User: The target is Sigma D regulator.

Target sequence: MFTGSTKTKQGWHLVDEMVKRWMQQRIELTHDFETLVSPKFEGDQSKYLADALSAFNQTLVDYVSAGHFEIYNELINEAREYNDGSLSNGIDLCKSIEHSTDLALAFNDKYAASAELVLERLPRDITELGNMLNRRFELEDQLIQAAHSCHRAKVA

Starting minibinder: MDPLEIFDQVMVELYARLREIPDDEERREFKRHFRDQAKEFLRLYRVVREFRDEGDPDSEELRREAFEKFRKIFEASPEFAELFRKYLERYRRR

Structure prediction before any mutation:
Amino acid sequence: MFTGSTKTKQGWHLVDEMVKRWMQQRIELTHDFETLVSPKFEGDQSKYLADALSAFNQTLVDYVSAGHFEIYNELINEAREYNDGSLSNGIDLCKSIEHSTDLALAFNDKYAASAELVLERLPRDITELGNMLNRRFELEDQLIQAAHSCHRAKVA
Amino acid sequence: MDPLEIFDQVMVELYARLREIPDDEERREFKRHFRDQAKEFLRLYRVVREFRDEGDPDSEELRREAFEKFRKIFEASPEFAELFRKYLERYRRR
């Protein structure tokens, strides 16, 4: 006998709230990135650039950490409970996302507060990181879609 | 199970505990205290994934080095030490 389990509905509610908080972290990351690419950082603005870079590095680490340790695990667990092929798709998406984590950590290491700033390389490195973050967001959105589609199909 | 997956499970549970904190400012403060640990483990996770794909003796030394760095982090925090022992016991039962 299949009944719309209270556990299932409550589990989806918790995942939805988790995703909402995660999207707030993405907004914070995007804000710090946009501050970092502001044209205000010319010449004698080096202190402001260092502060913006430090803030971006902190939100970058927080964002990729939450994805890895909190978000992807819960989405994969949700997909596993429905046993409808969404688990395999979710695992493949997570593998693809992990390449962007490597780039984020490399950027963080290169521009850590204790490192000499290589300002000539920064615009290229920022552009490359931004492109990878956009791709990461696309993959993460697909992961969310896969989990949401699986849940809707089960309930219906 | 790779012994370094113990640390992944520790971090996963730490983030689950983070999710239980209802106040946004308190949650942000908690993350601030553990940001360096999270960054260090993400770096260690990259190393672990790389070594799983290559059976290289130099890779094994790097894995051992990564494990010791994370062990130092967990010894400095009672929450990490508690969780590490929990998942180490699960690992040993395999």

Reply: All structures and binding effects here are computed predictions, not experimental measurements.

User: What does Leu14Phe+Lys39Ile+Leu42Phe+Arg46His do to the binder?

Reply: It is predicted to bind more weakly than the start, which remains the running best. Ile39 keeps lysine's contact with target Val61 but cannot make its hydrogen bond to Asn108. Phe42 occupies leucine's patch and also reaches target Thr101, while His46 hydrogen-bonds to target Asp102. Position 14 stays off the interface, and binder Tyr45 loses target His68. The losses may outweigh the gains, but no replacement is isolated.

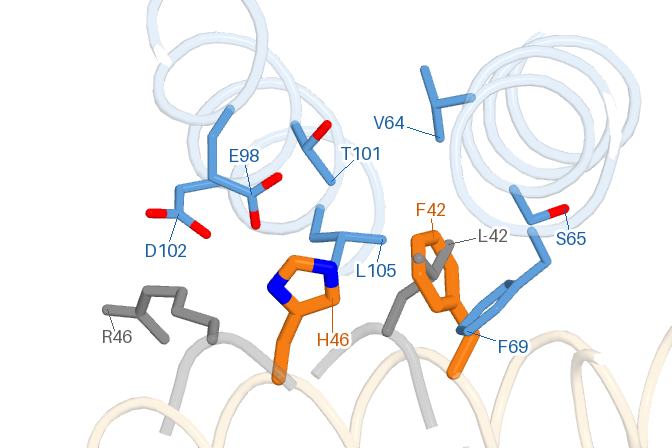
Leu42Phe+Arg46His, with old side chains gray, new ones orange, and target residues including Phe69, Thr101 and Asp102 blue. Each close-up shows one of several predicted models, with close polar atoms joined by dashes; the text goes by what most predictions agree on, which may be fewer bonds.

User: And Met11Thr+Arg28Tyr+Leu42Lys+Arg49Ile?

Reply: This variant is predicted to bind far more weakly, with no reliable placement on the target. Met11 and Leu42 both rest against target Phe69 in the running best, and Arg49 forms salt bridges with target Glu98 and Asp102. Putting lysine into a largely nonpolar patch while removing those bridges is plausibly costly.

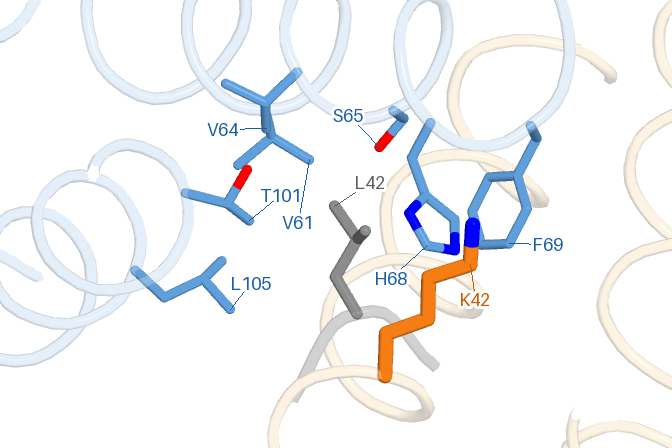
Leu42Lys laid onto the earlier pose, near target Val64, His68, Phe69 and Leu105.

User: What about Tyr15Gly+Arg46Met?

Reply: The pair is predicted to bind far more weakly, and its position is uncertain. Glycine removes the ring lying across target Ser65, Ala66, Phe69 and Glu70, and may loosen the binder's first helix. Methionine removes a positive charge beside target Asp102.

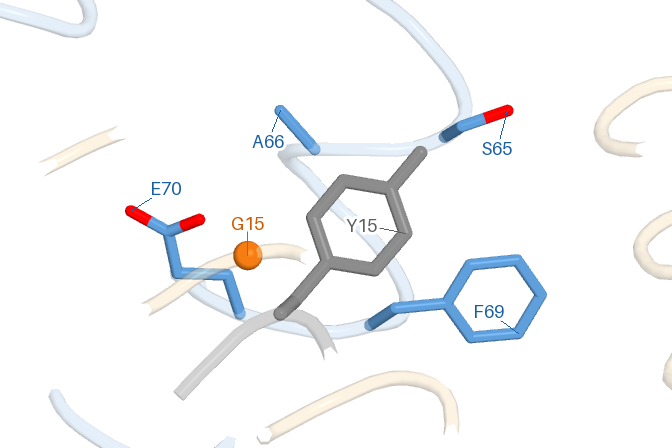
Tyr15Gly beside target Ser65, Ala66, Phe69 and Glu70.

User: How does Asp23Glu+Lys39Ile+Phe41Tyr+Leu42His fare?

Reply: It is predicted to bind more tightly and becomes the running best. On the binder's second helix, His42 keeps much of leucine's packing and adds a hydrogen bond to target Ser65. Tyr41 still meets target Phe69 and now hydrogen-bonds to His68. Binder Tyr45 also gains a hydrogen bond to target Glu98, though binder Arg19 loses its salt bridge to target Glu74. Ile39 touches target Val61, and the binder's loop residue Glu23 has no lasting contact. Rings with polar groups seem to suit this mixed surface, although no single replacement can take the credit.

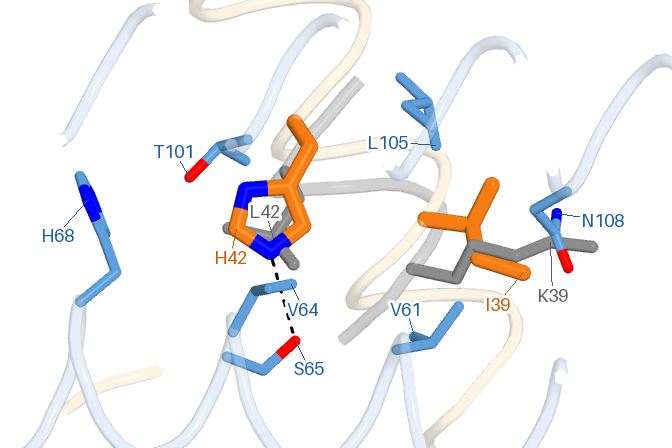
Leu42His+Lys39Ile among target Val61, Ser65, His68, Leu105 and Asn108.

User: From that design, what does Tyr15His+Glu20Ala do?

Reply: The result is predicted to bind far more weakly, without a dependable pose. Histidine may cover less of the surface around target Phe69 than tyrosine does. Binder Glu20 has no stable target contact, so any part it plays is unexplained.

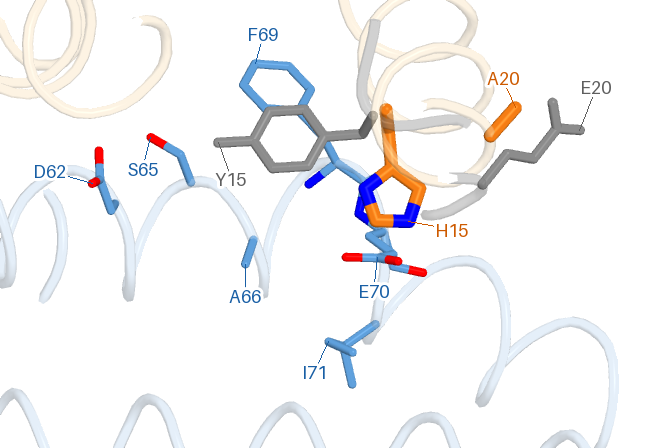
Tyr15His+Glu20Ala laid onto the earlier pose, near target Ala66, Phe69 and Glu70.

User: And Asp8Asn+Tyr15His?

Reply: This one is predicted to bind about as tightly, so the running best stays. His15 keeps target Ala66 and Glu70 but loses Ser65 and Phe69, and Asn8 only grazes the target. Binder Phe34 now meets target Phe69, and binder Lys31 forms a salt bridge with target Asp62, perhaps compensating. His15 alone therefore does not explain the previous step.

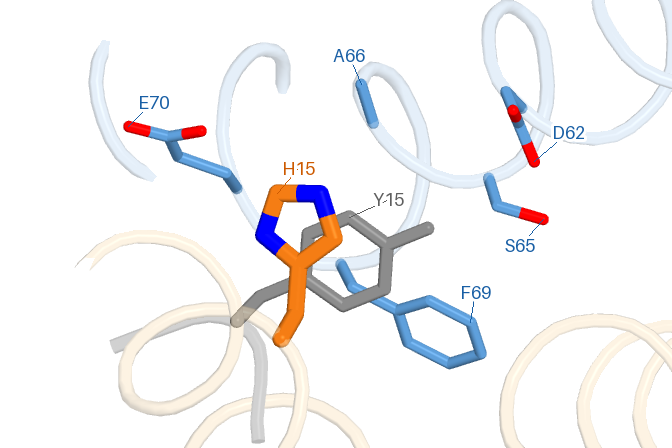
Tyr15His beside target Ser65, Ala66, Phe69 and Glu70.

User: What happens with Asp8Asn+Arg46Phe?

Reply: The design is predicted to bind more weakly. Asn8 gains a hydrogen bond to target His68, and Phe46 spreads over target Glu98, Thr101 and Asp102, but binder Tyr45 loses its hydrogen bond to that glutamate. This acidic patch probably suits arginine better than a nonpolar ring.

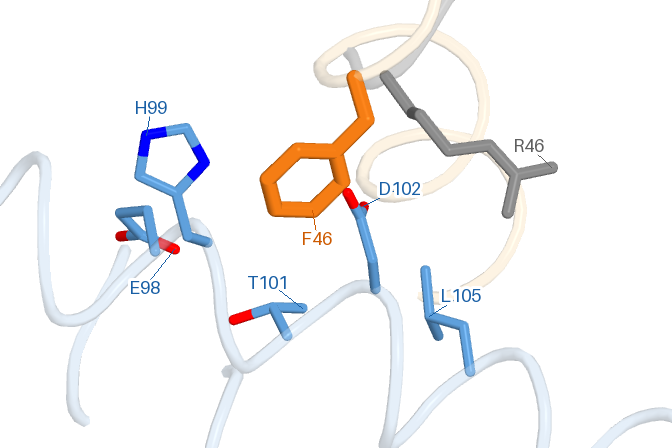
Arg46Phe beside target Glu98, Thr101 and Asp102.

User: How about Met11Val+His42Val?

Reply: With these, the binder is predicted to bind far more weakly and finds no convincing pose. Both original side chains touch target Phe69, and His42 hydrogen-bonds to target Ser65. Valine is shorter, lacks a polar group and is less favorable in helices, any of which could matter.

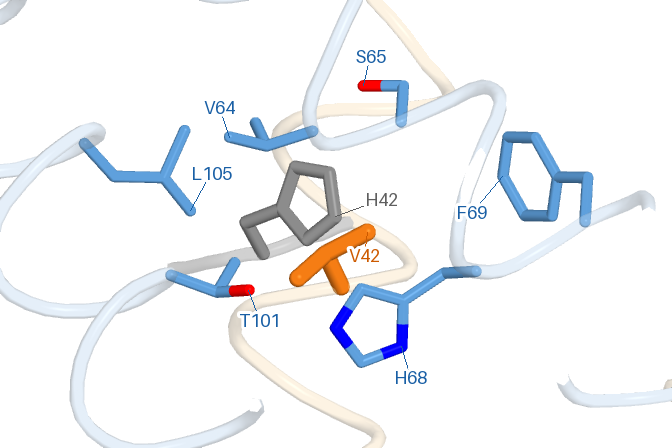
His42Val among target Ser65, His68, Phe69 and Leu105.

User: What of Met11Arg+Val12Arg+Arg27Lys+Arg28Met?

Reply: That combination is predicted to bind far more weakly, and its new contacts are unknown. Positions 11 and 12 exchange nonpolar side chains near target Phe69 for long, charged ones. They seem likelier causes than positions 27 and 28, which lack persistent target contacts.

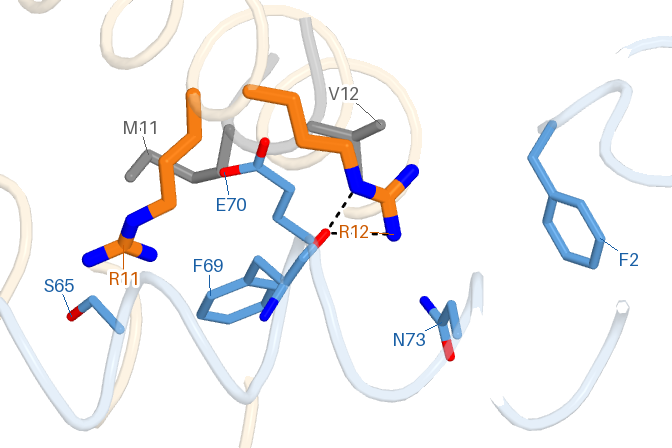
Met11Arg+Val12Arg near target Phe69, Glu70 and Asn73.

User: And Tyr15His+Arg35His+His42Thr+Arg46Asn?

Reply: It is predicted to bind far more weakly, with no trustworthy placement. Every replacement shrinks an interface side chain. Likely costs include Arg35's salt bridge to target Asp62 and His42's packing against target His68, Phe69, Thr101 and Leu105.

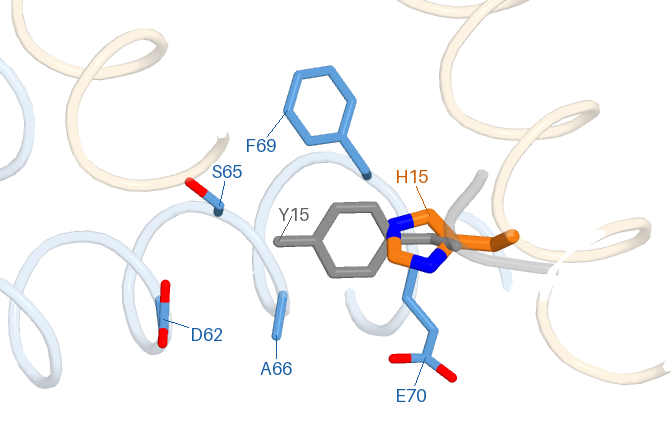
Tyr15His laid onto the earlier pose, beside target Ser65, Ala66, Phe69 and Glu70.

User: What does Gln37Leu+Arg43Lys do?

Reply: This step gives a new running best, predicted to bind more tightly. Lys43 keeps arginine's salt bridge to target Asp109, and Leu37, like glutamine, makes no lasting target contact. Elsewhere, binder Asp8 hydrogen-bonds to target His68, binder Lys31 forms a salt bridge with target Asp62, and binder Phe34 meets target Phe69. Binder Tyr15 loses target Ser65, and binder Tyr45 its hydrogen bond to target Glu98. The benefit may be indirect, through how the helices settle.

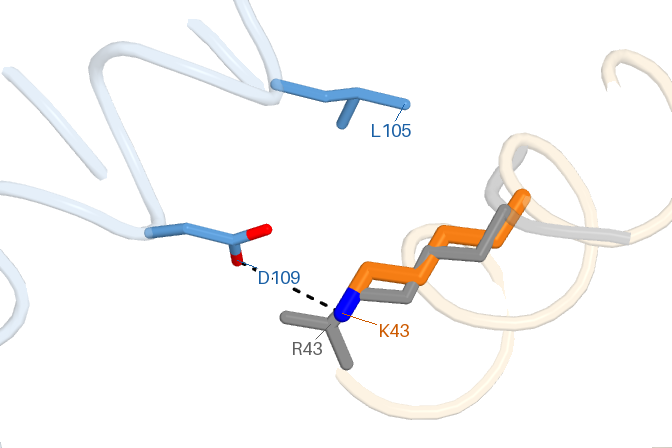
Arg43Lys beside target Leu105 and Asp109.

User: Building on that, what about Tyr15Glu+Phe34Gly+Ala38Asp+Lys43Glu?

Reply: The variant is predicted to bind far more weakly and cannot be placed reliably. It strips the Tyr15 and Phe34 rings from target Phe69. It also puts Glu15 near target Glu70 and Glu43 near target Asp109, where like charges would be expected to repel.

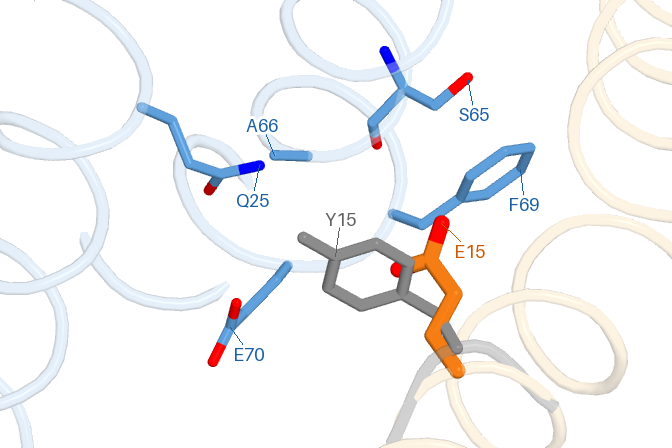
Tyr15Glu laid onto the earlier pose, near target Ala66, Phe69 and Glu70.

User: And Glu26Asp+Phe51Ala?

Reply: This pair is predicted to bind more weakly. Neither position holds a target contact before or after, and binder Tyr41 even gains a hydrogen bond to target His68. The contacts do not explain the outcome.

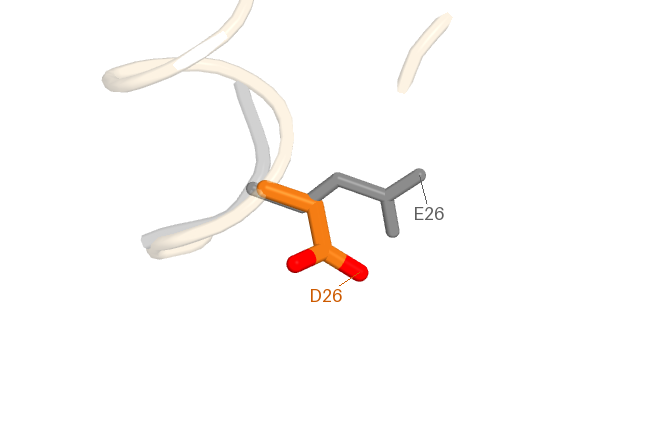
Glu26Asp, with no target residue close enough to be drawn.

User: How does Tyr15Asn+His42Gln+Arg46Leu+Glu50Phe fare?

Reply: It is predicted to bind far more weakly, leaving the pose unresolved. Removing Glu50 could ease repulsion from target Asp102, but Leu46 removes a positive charge there too. Positions 15 and 42 also lose their rings, which probably costs packing around target Phe69.

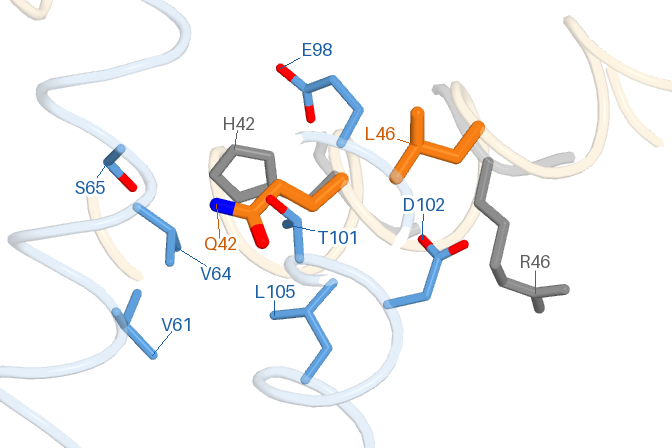
His42Gln+Arg46Leu laid onto the earlier pose, near target Ser65, Asp102 and Leu105.

User: What about Glu79Ala+Phe84Val?

Reply: Compared with the running best, it is predicted to bind more weakly. Both positions lie in the binder's fourth helix, off the interface. Even so, binder Asp8 loses its hydrogen bond to target His68 as binder Tyr41 gains one, and binder His42 loses target Val64. Altered packing within the binder is one possible cause.

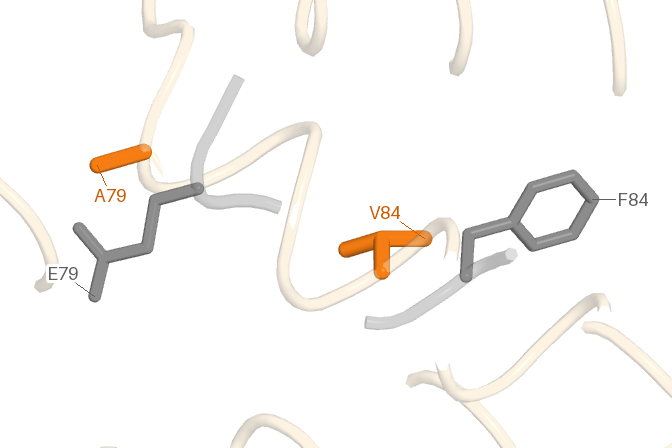
Glu79Ala+Phe84Val, with the old binder laid onto the new pose and no target residue close enough to be drawn.

User: And Tyr15Arg+Ala38Glu+Ile39Phe+Lys43Ala?

Reply: That design is predicted to bind far more weakly, with no credible pose. Ala43 cannot form the salt bridge to target Asp109, and Arg15 gives up tyrosine's ring. Glu38 may crowd target Ser65 and Phe69, while Phe39 may fit less well than isoleucine against target Val61.

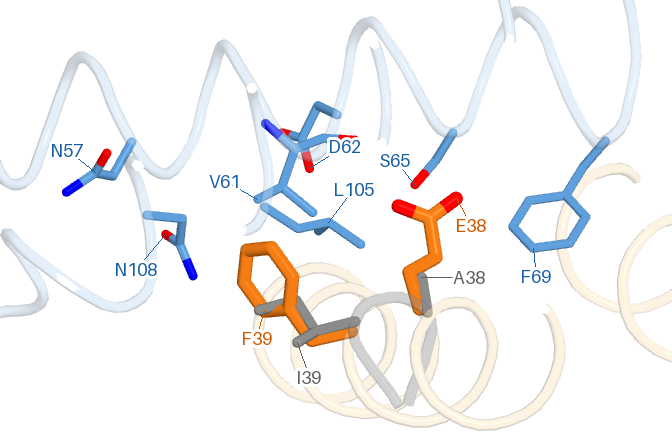
Ile39Phe+Ala38Glu laid onto the earlier pose, near target Val61, Asp62, Ser65 and Phe69.

User: Which design is best overall?

Reply: The one carrying Asp23Glu+Gln37Leu+Lys39Ile+Phe41Tyr+Leu42His+Arg43Lys. It is predicted to bind far more tightly than the start, with a confidently modelled interface.

Final sequence: MDPLEIFDQVMVELYARLREIPEDEERREFKRHFRDLAIEYHKLYRVVREFRDEGDPDSEELRREAFEKFRKIFEASPEFAELFRKYLERYRRR

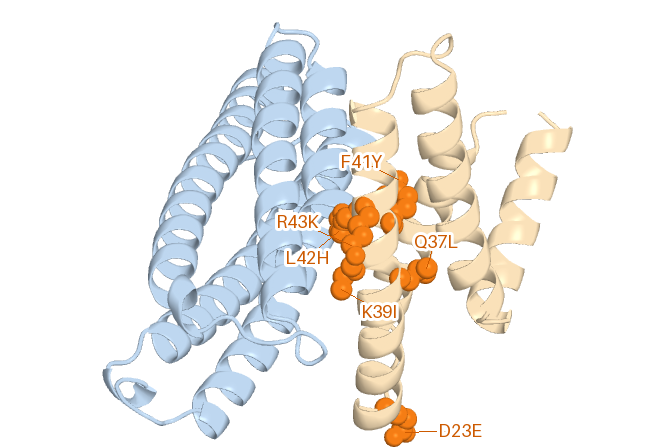
The final complex, with the target pale blue, the binder pale orange and side chains that differ from the start as orange spheres.

User: What does this target want from a binder?

Reply: The predictions favor nonpolar and aromatic side chains around target Phe69, supplied by binder Met11, Val12, Tyr15, Phe34 and Tyr41. Beside them, binder His42 combines ring packing with a hydrogen bond to target Ser65, and binder Asp8 and Tyr45 engage target His68. Around this core, they favor positive binder residues facing acidic ones: Lys31 and Arg35 at target Asp62, Lys43 at target Asp109, and Arg46 and Arg49 at target Asp102.

They disfavor small or charged replacements at binder positions 11, 15 and 42, and removal of those positive charges, though His15 is tolerated in one combination. Trimming binder phenylalanines outside the interface may also cost predicted affinity. Since every step combines replacements, these preferences remain inferences.